Walking a three-helix minibinder across a helical face of VapC, one mutant at a time

The target is ribonuclease VapC from Actinomycetes (possibly just one domain of it), with this sequence: MTLVDVGVWLAAVWGKHQHHEVAATWIDEHPGNLLFCRVTQTGLLRLLSNPSVMGSDVVTRSGAWRVFDQLLEDERISWVDEPMELEGVFRAVSAREDNSHKLWTDDYLAAFAQTASVELATLDRKLAARYPSVQVVTLGTGAH
The binder is a 67-residue minibinder, and the starting design was: GEAYRAHVESIRRRLFLRILVPAARLGEPDAVRAYLRALLESYRRNPDYEIIKEYLEEYLEAFKRRN

In silico complex, binder last:
Amino acid sequence: MTLVDVGVWLAAVWGKHQHHEVAATWIDEHPGNLLFCRVTQTGLLRLLSNPSVMGSDVVTRSGAWRVFDQLLEDERISWVDEPMELEGVFRAVSAREDNSHKLWTDDYLAAFAQTASVELATLDRKLAARYPSVQVVTLGTGAH
Amino acid sequence: GEAYRAHVESIRRRLFLRILVPAARLGEPDAVRAYLRALLESYRRNPDYEIIKEYLEEYLEAFKRRN
Repeated sequence: MTLVDVGVWLAAVWGKHQHHEVAATWIDEHPGNLLFCRVTQTGLLRLLSNPSVMGSDVVTRSGAWRVFDQLLEDERISWVDEPMELEGVFRAVSAREDNSHKLWTDDYLAAFAQTASVELATLDRKLAARYPSVQVVTLGTGAH
Repeated sequence: GEAYRAHVESIRRRLFLRILVPAARLGEPDAVRAYLRALLESYRRNPDYEIIKEYLEEYLEAFKRRN
């Protein structure tokens, strides 16, 4: 079972994305279940409806829901609710003495994956080192 | 055989992912049909052309039923 980061979902569903082939291949070849949570669901909906991200491929908010709903027609893909003990783990990884405001979502997803005992898949090569208690699957882009 | 079915399923999954955004953006059966015809033409020399064609036709029919 693998919790999939928003960046992987976006790359997989958007054919013009720089990493589309890597993400689509990984999704196709994955042997287990691929998970959304509320944070990755709303993250994907936001990115798909953002013209600064999607350019001329941008969809309406209703269109973003159509993408999500069709994606869940794949029996390997499901949405899962927040695990009960999540807040304690999330506080432990995020209550730090810095102002790194861009880490909130990464900390949440790492805490989710740790608490639910699932892998976390990402295109971000920094996550594995940042969260040693989580089994992070970093998708290979071939170019560094 | 089993290898052939796995190959067909892989092609279908990859096409499915590729068309999600365009189909959602276009929203209407006639516009989606035009897009899928252009996409199919881009595969005209692909050795899996008939698999691709069959899937895109299935997708369009399902899209019409939903919309």

VapC proteins are best known as the toxin halves of bacterial toxin-antitoxin pairs. Everything below, poses and outcomes alike, was inferred from predicted structures; nothing was measured at the bench.

The site is a groove between target helices, with loops at its edge. Its floor is greasy: Val13, Ala24, Ile27, Met54, Val67 and Leu71, with Trp14 beside them. Around that sit acids: Glu21, Asp28, Asp57 and Glu73. Gln70 offers polar contacts, and Arg66 and Arg76 add some positive charge.

In the starting model, the binder's first helix did most of the work. Its Leu17, Leu20 and Val21 sat on the greasy floor, Phe16 covered the target's Gln70 and Leu71, and Ala24 fitted against Gly63. Arg13, Arg14 and Arg18 paired with acids, while Arg25 lay on Asp57 and Val59. From the third helix, Tyr59 hydrogen-bonded to Gln70 and Arg66 paired with Glu73. Each mutant below was made from the best design so far.

Following F16I/L17I, binding to the target was predicted to be greatly reduced, so the starting design stayed in place. Phe16 had covered the target's Gln70 and Leu71, and Leu17 had sat on Ala24 and Ile27. The mutant's pose was too uncertain to read new contacts. Isoleucine is as greasy as leucine but branches closer to the backbone, so a poorer fit is one possible reason; the pair can't be separated here.

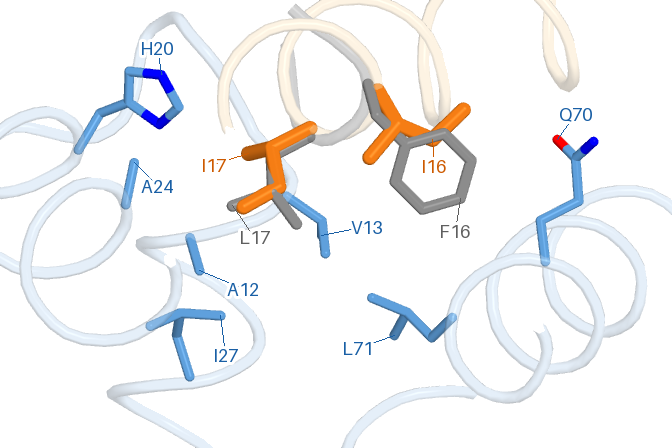
Close-up of F16I/L17I, with the old side chains in gray, the new ones in orange and target residues including Ala24, Ile27, Gln70 and Leu71 in blue. Here and below, any dashes link polar atoms that lie close in one sampled model; only those that persist from model to model count as bonds in the text.

Binding of this binder to the target, given F16L/L17D, was predicted to drop a long way, and the mutant was set aside. Again the model gave no trustworthy pose. Asp17 would put a negative charge where leucine had met the target's Ala24 and Ile27, with the acids Glu21 and Asp28 in the same region. That probably hurt, though F16L changed at the same time.

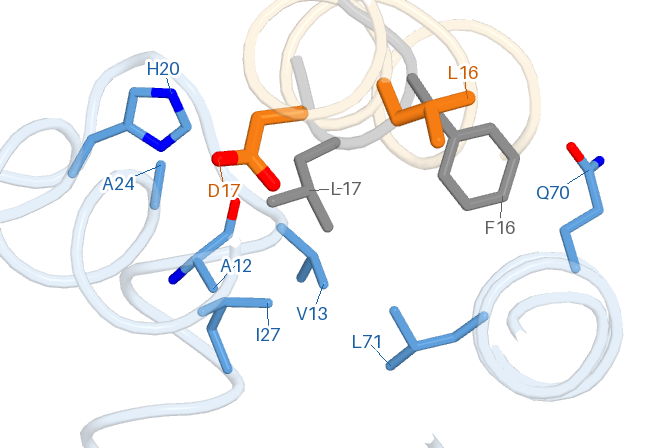
Close-up of F16L/L17D laid onto the earlier design's pose, with target residues including Ala24, Ile27, Gln70 and Leu71.

On the matter of R45D, predicted binding was essentially unaffected, and the best design so far was kept. Arg45 is in a loop and had no steady contact with the target; neither did Asp45. That likely explains why even a reversal of charge mattered so little. The model also lost the salt bridge from the binder's Arg18 to Glu21, a change this distant loop doesn't obviously explain.

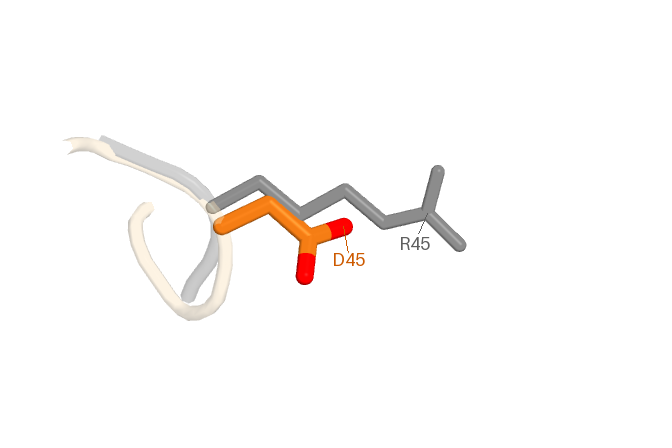
Close-up of R45D, where no target residue is close enough to be drawn.

Looked at A24T/Y59W next. Predicted call: greatly reduces binding. The starting design carried on. The binder's Ala24 had rested on Gly63, with its backbone hydrogen-bonded to the target's Arg66, while Tyr59 had hydrogen-bonded to Gln70. No reliable pose replaced them. Threonine is bulkier than alanine and may have crowded the spot by Gly63, but the tryptophan swap could equally have contributed.

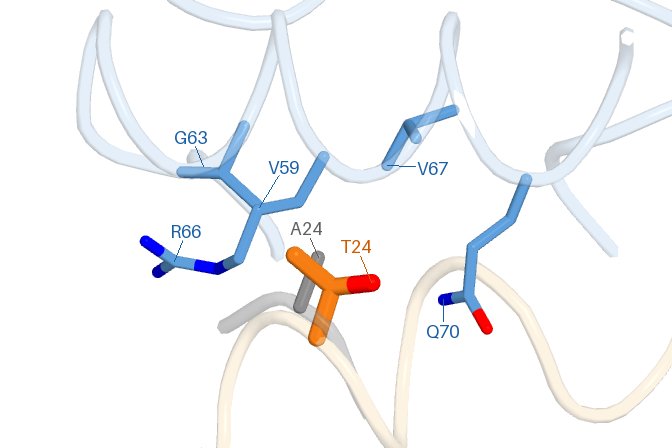
Close-up of A24T, with target residues Val59, Gly63, Arg66, Val67 and Gln70.

L17I/V21A was a large predicted loss for binding, and it was not carried forward. Leu17 had covered the target's Ala24 and Ile27; Val21 had touched Val13, Trp14 and Met54. The new pose was too uncertain to show what either replacement did. Alanine offers less greasy surface than valine, so weaker packing is a fair guess, with the share due to L17I unknown.

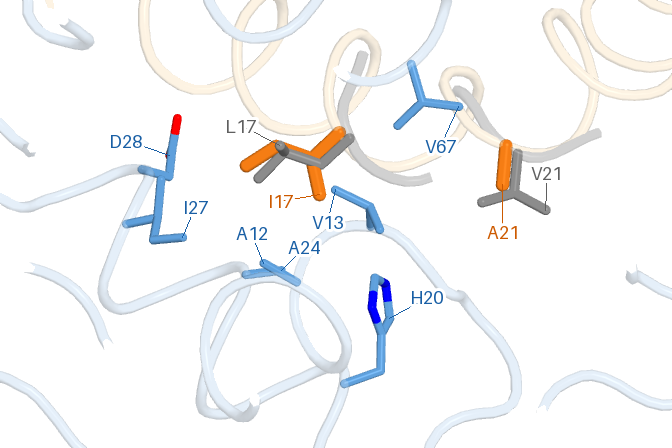
Close-up of L17I/V21A, with target residues including Val13, Ala24, Ile27 and Val67.

Binding-wise, the V21R mutant was predicted to be badly impaired, and the design before it remained the one to beat. This was a lone substitution, so the result belongs to position 21. Valine had been tucked against the target's Val13, Trp14 and Met54. Arginine is long and charged, a likely mismatch for such greasy surroundings, although the model settled on no dependable pose to confirm that.

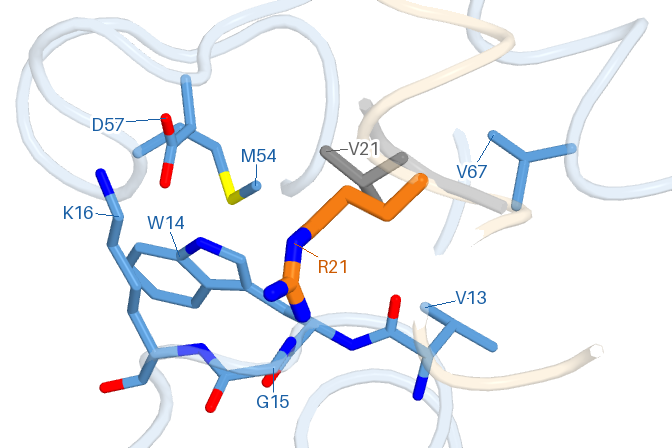
Close-up of V21R laid onto the earlier design's pose, with target residues including Val13, Trp14, Met54 and Val67.

Following R18A, binding to the target was predicted to be reduced, plainly but not drastically, and arginine stayed. Arg18 had formed a salt bridge with the target's Glu21. Ala18 made no steady contact at all, and the binder's Arg14 also lost its packing on Thr25. Losing the charge pairing is the simplest explanation.

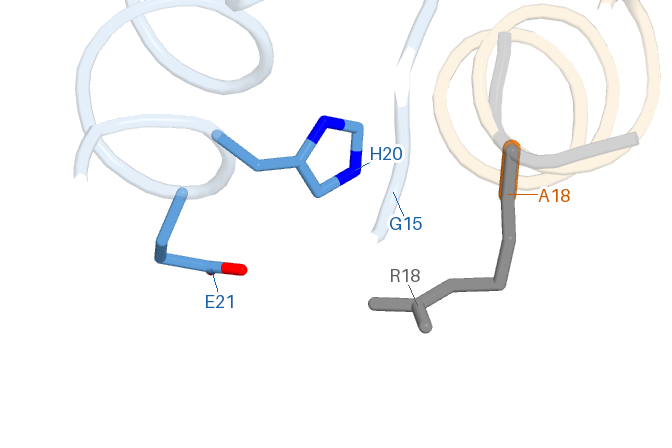
Close-up of R18A, with target residues Gly15, His20 and Glu21.

Binding of this binder to the target, given L20F, was predicted to fall sharply, so Leu20 was retained. That leucine had lain across Val13, Val67, Gln70 and Leu71 of the target. Phenylalanine is also greasy, so polarity is not the issue; its larger, rigid ring may simply have fitted badly. With no confident pose, that remains an inference.

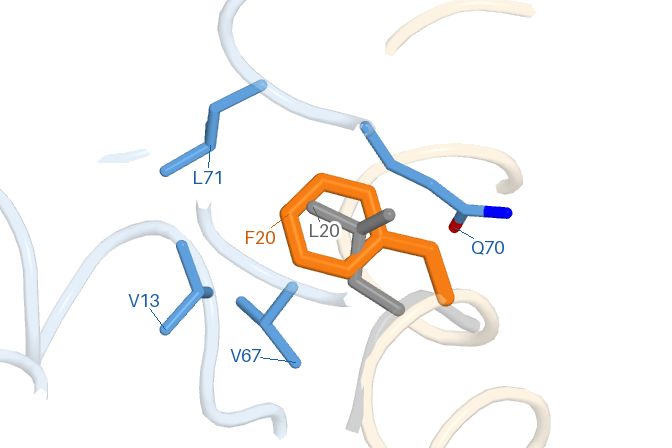
Close-up of L20F, with target residues Val13, Val67, Gln70 and Leu71.

On the matter of L20I/P22R, predicted binding improved by a wide margin, and both substitutions were carried forward. Ile20 kept the contacts with the target's Val13, Val67 and Gln70 but not Leu71. Arg22 formed a salt bridge with Asp57, where Pro22 had touched nothing steadily. Nearby, the binder's Val21 reached Val67 and Arg25 hydrogen-bonded to the backbone of Val58, while Ala24 lost its backbone hydrogen bond to Arg66. The new charge pairing probably helped, but the two changes were never separated.

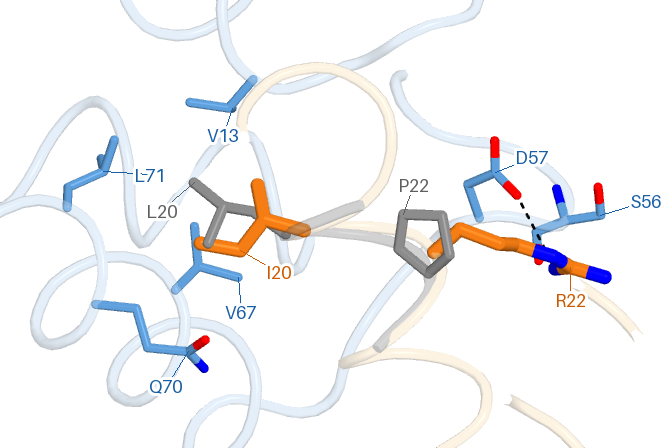
Close-up of L20I/P22R, with target residues Val13, Ser56, Asp57, Val67, Gln70 and Leu71.

Looked at A24M/R25K on that new background. Predicted call: greatly reduces binding. Neither was kept. The binder's Ala24 had made only light contact with the target's Val59, Gly63, Arg66 and Val67; Met24 pressed on Arg66 and Val67. Lys25 stayed on Asp57 but lost arginine's hydrogen bonds to the backbone of Ser56 and Val58. Arg14 and Phe16 also lost contacts. The bulkier methionine may have pushed the helix out of place, though the lysine changed too.

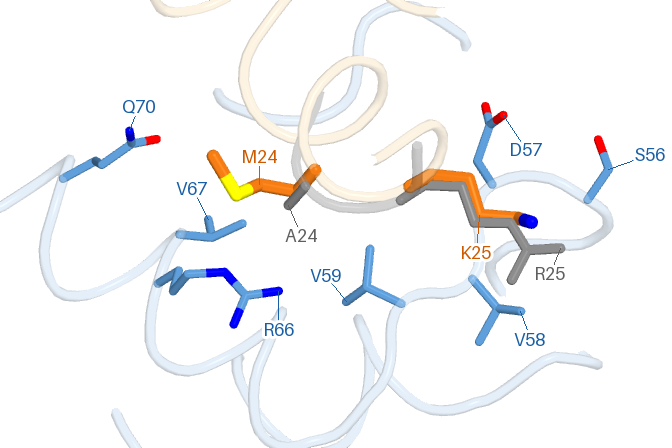
Close-up of A24M/R25K, with target residues including Asp57, Val58, Arg66 and Val67.

F16K was a predicted gain for binding, a plain one, and Lys16 became part of the best design so far. Phe16 had packed on the target's Gln70 and Leu71. Lysine still lay on Gln70, hydrogen-bonded to its backbone and formed a salt bridge with Glu73. The binder's Arg66 gave up its own bridge to Glu73, and Arg22 now had a like charge close by. The pairing with Glu73 probably outweighed those costs.

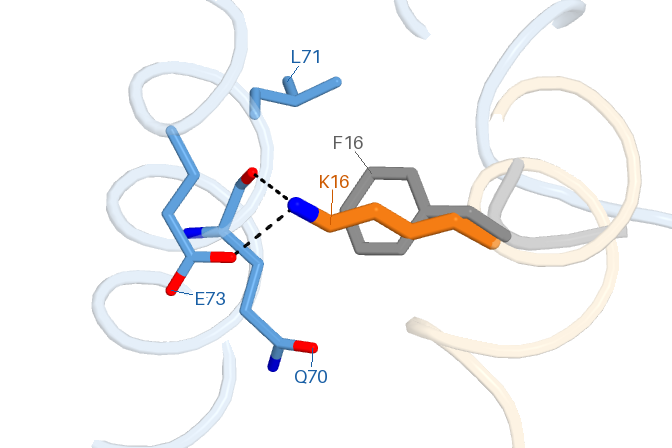
Close-up of F16K, with target residues Gln70, Leu71 and Glu73.

Binding-wise, the R14L/R25A mutant was predicted to be improved, again plainly, and both changes were adopted. Arg14 had bridged the target's Asp28 and Glu29 and packed on Thr25; Leu14 lay on Ala24 and Asp28 instead. Ala25 kept touching Asp57 but lost arginine's hydrogen bonds to the backbone of Ser56 and Val58. The binder's Ala24 now also reached Val59. Greasy contact at 14 may have compensated for the lost charge, but the contacts don't show which substitution helped.

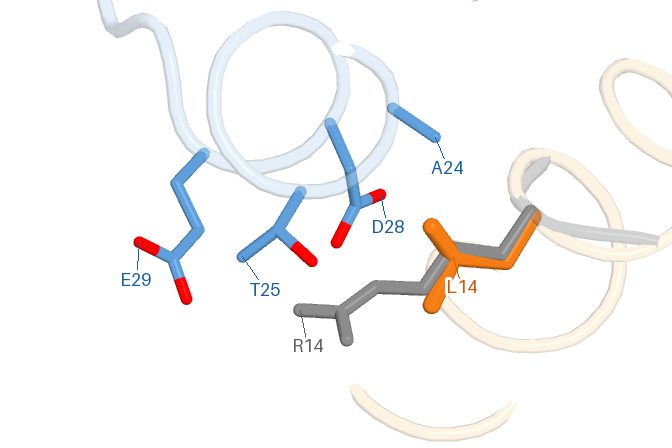
Close-up of R14L, with target residues Ala24, Thr25, Asp28 and Glu29.

Following S10E/R66H, binding to the target was predicted to be reduced, so Ser10 and Arg66 stayed. Ser10 had hydrogen-bonded to the target's Asp28, whereas Glu10 set a second negative charge beside it. Arg66, by now only grazing Gln70 and Glu73, became a histidine with no steady contact. Repulsion at Asp28 is the likelier reason, but the pairing leaves doubt.

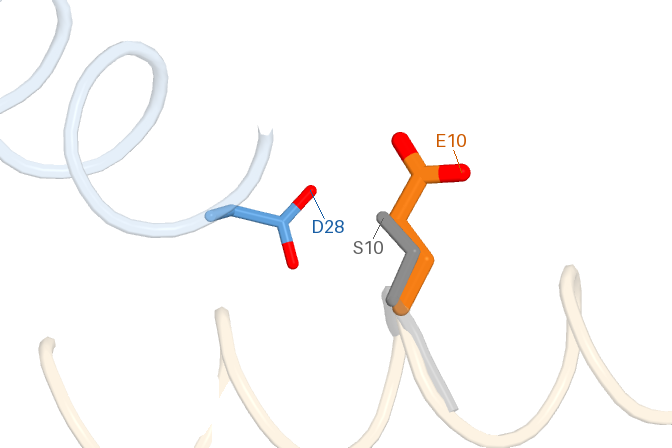
Close-up of S10E, with target residue Asp28.

Binding of this binder to the target, given I20F, was predicted to drop, by a plain margin, and Ile20 remained. Phe20 touched the same four target residues: Val13, Val67, Gln70 and Leu71. The losses were next door, where the binder's Val21 came off Trp14 and its Ala24 came off Val59. The larger ring may have nudged the helix away from those contacts.

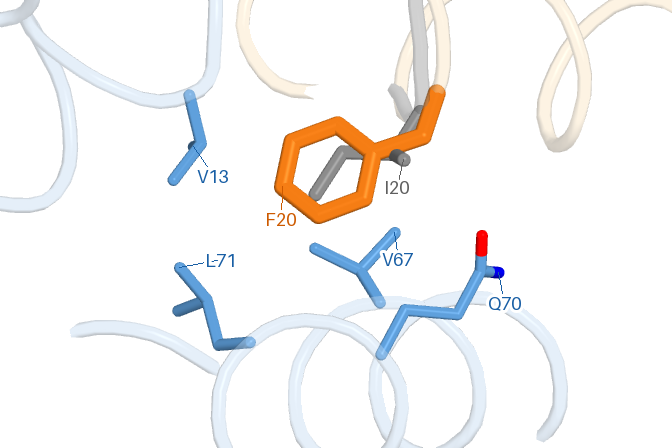
Close-up of I20F, with target residues Val13, Val67, Gln70 and Leu71.

On the matter of I20V, predicted binding was about level, and the isoleucine version was kept. Valine still packed on the target's Val67 and Gln70 but no longer on Val13 or Leu71. It is one carbon smaller with a similar branched shape, which may be why so little changed.

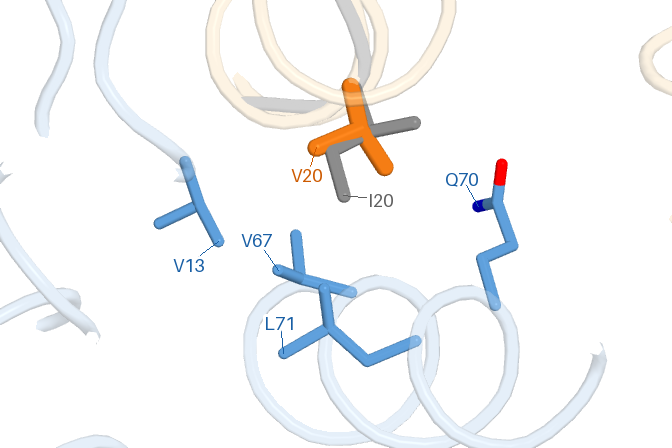
Close-up of I20V, with target residues Val13, Val67, Gln70 and Leu71.

Looked at R18Q/R22P. Predicted call: reduces binding. Both arginines stayed. Arg18 had packed on the target's His20 and bridged Glu21; uncharged Gln18 only grazed His20. Pro22 gave up the salt bridge to Asp57, and the binder's Val21 lost Trp14. Two charge pairings disappeared together, a likely cause, though their shares can't be divided.

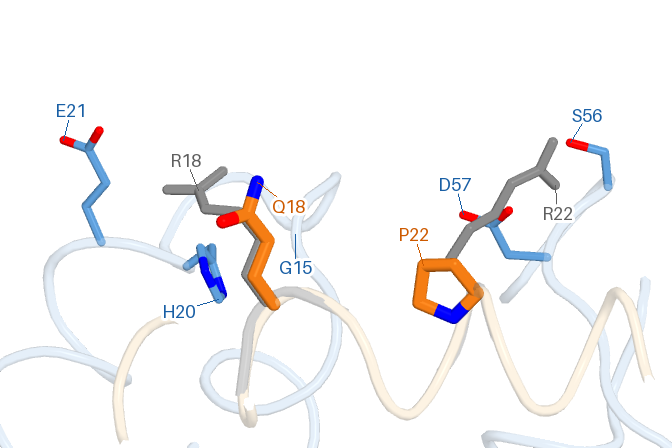
Close-up of R18Q/R22P, with target residues Gly15, His20, Glu21, Ser56 and Asp57.

S10E/R18H was a predicted loss for binding, a plain one, and neither change was taken up. Glu10 again replaced a hydrogen bond to the target's Asp28 with a clash of like charges. His18 packed on Gly15 and His20 and hydrogen-bonded to His20, but lost the bridge to Glu21. Arg66 gained a hydrogen bond to Gln70. Those gains evidently didn't compensate, perhaps because both substitutions disturbed the charge match.

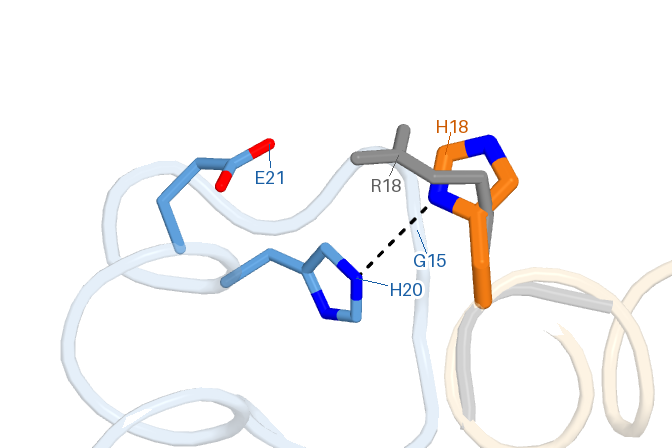
Close-up of R18H, with target residues Gly15, His20 and Glu21.

The overall best was therefore the R14L/R25A mutant, which also carried F16K, L20I and P22R. It was predicted to bind far better than the starting design, with a confident pose, though whether it really binds is unknown. Its sequence: GEAYRAHVESIRRLLKLRIIVRAAALGEPDAVRAYLRALLESYRRNPDYEIIKEYLEEYLEAFKRRN

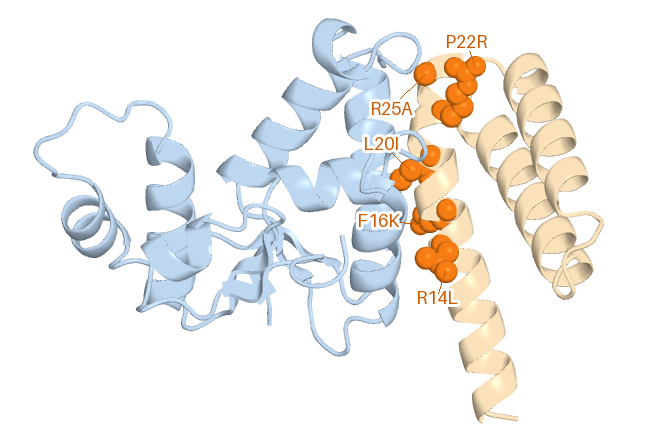
The whole final complex, with the target in pale blue, the binder in pale orange and the side chains that differ from the start as orange spheres.

So what does this target want from a binder? The predictions favor a first helix with a compact greasy stripe and positive charges along its edges. At 17, leucine covered the target's Ala24 and Ile27, and every mutant that replaced it fared far worse, though always with a second change. At 21, valine suited the pocket around Val13 and Trp14; arginine alone was very costly. At 20, isoleucine or valine served about equally well, while phenylalanine lost out on both backgrounds. Position 24 seems to need something as small as alanine, since threonine and methionine both came with large losses, each alongside another substitution.

For the charges, keep arginine at 18 to face Glu21: alanine alone was worse, and glutamine and histidine fared no better in pairs. Lysine at 16 was a clear gain, reaching Glu73 and Gln70. Arginine at 22 looks useful against Asp57, with less certainty because it was only ever changed with a partner. Near Asp28, keep Arg13's positive charge and a small polar serine at 10, and avoid adding an acid. Charge isn't needed everywhere, though: leucine at 14 and alanine at 25 arrived together in an improved design. Position 45, out of contact, appears free to vary.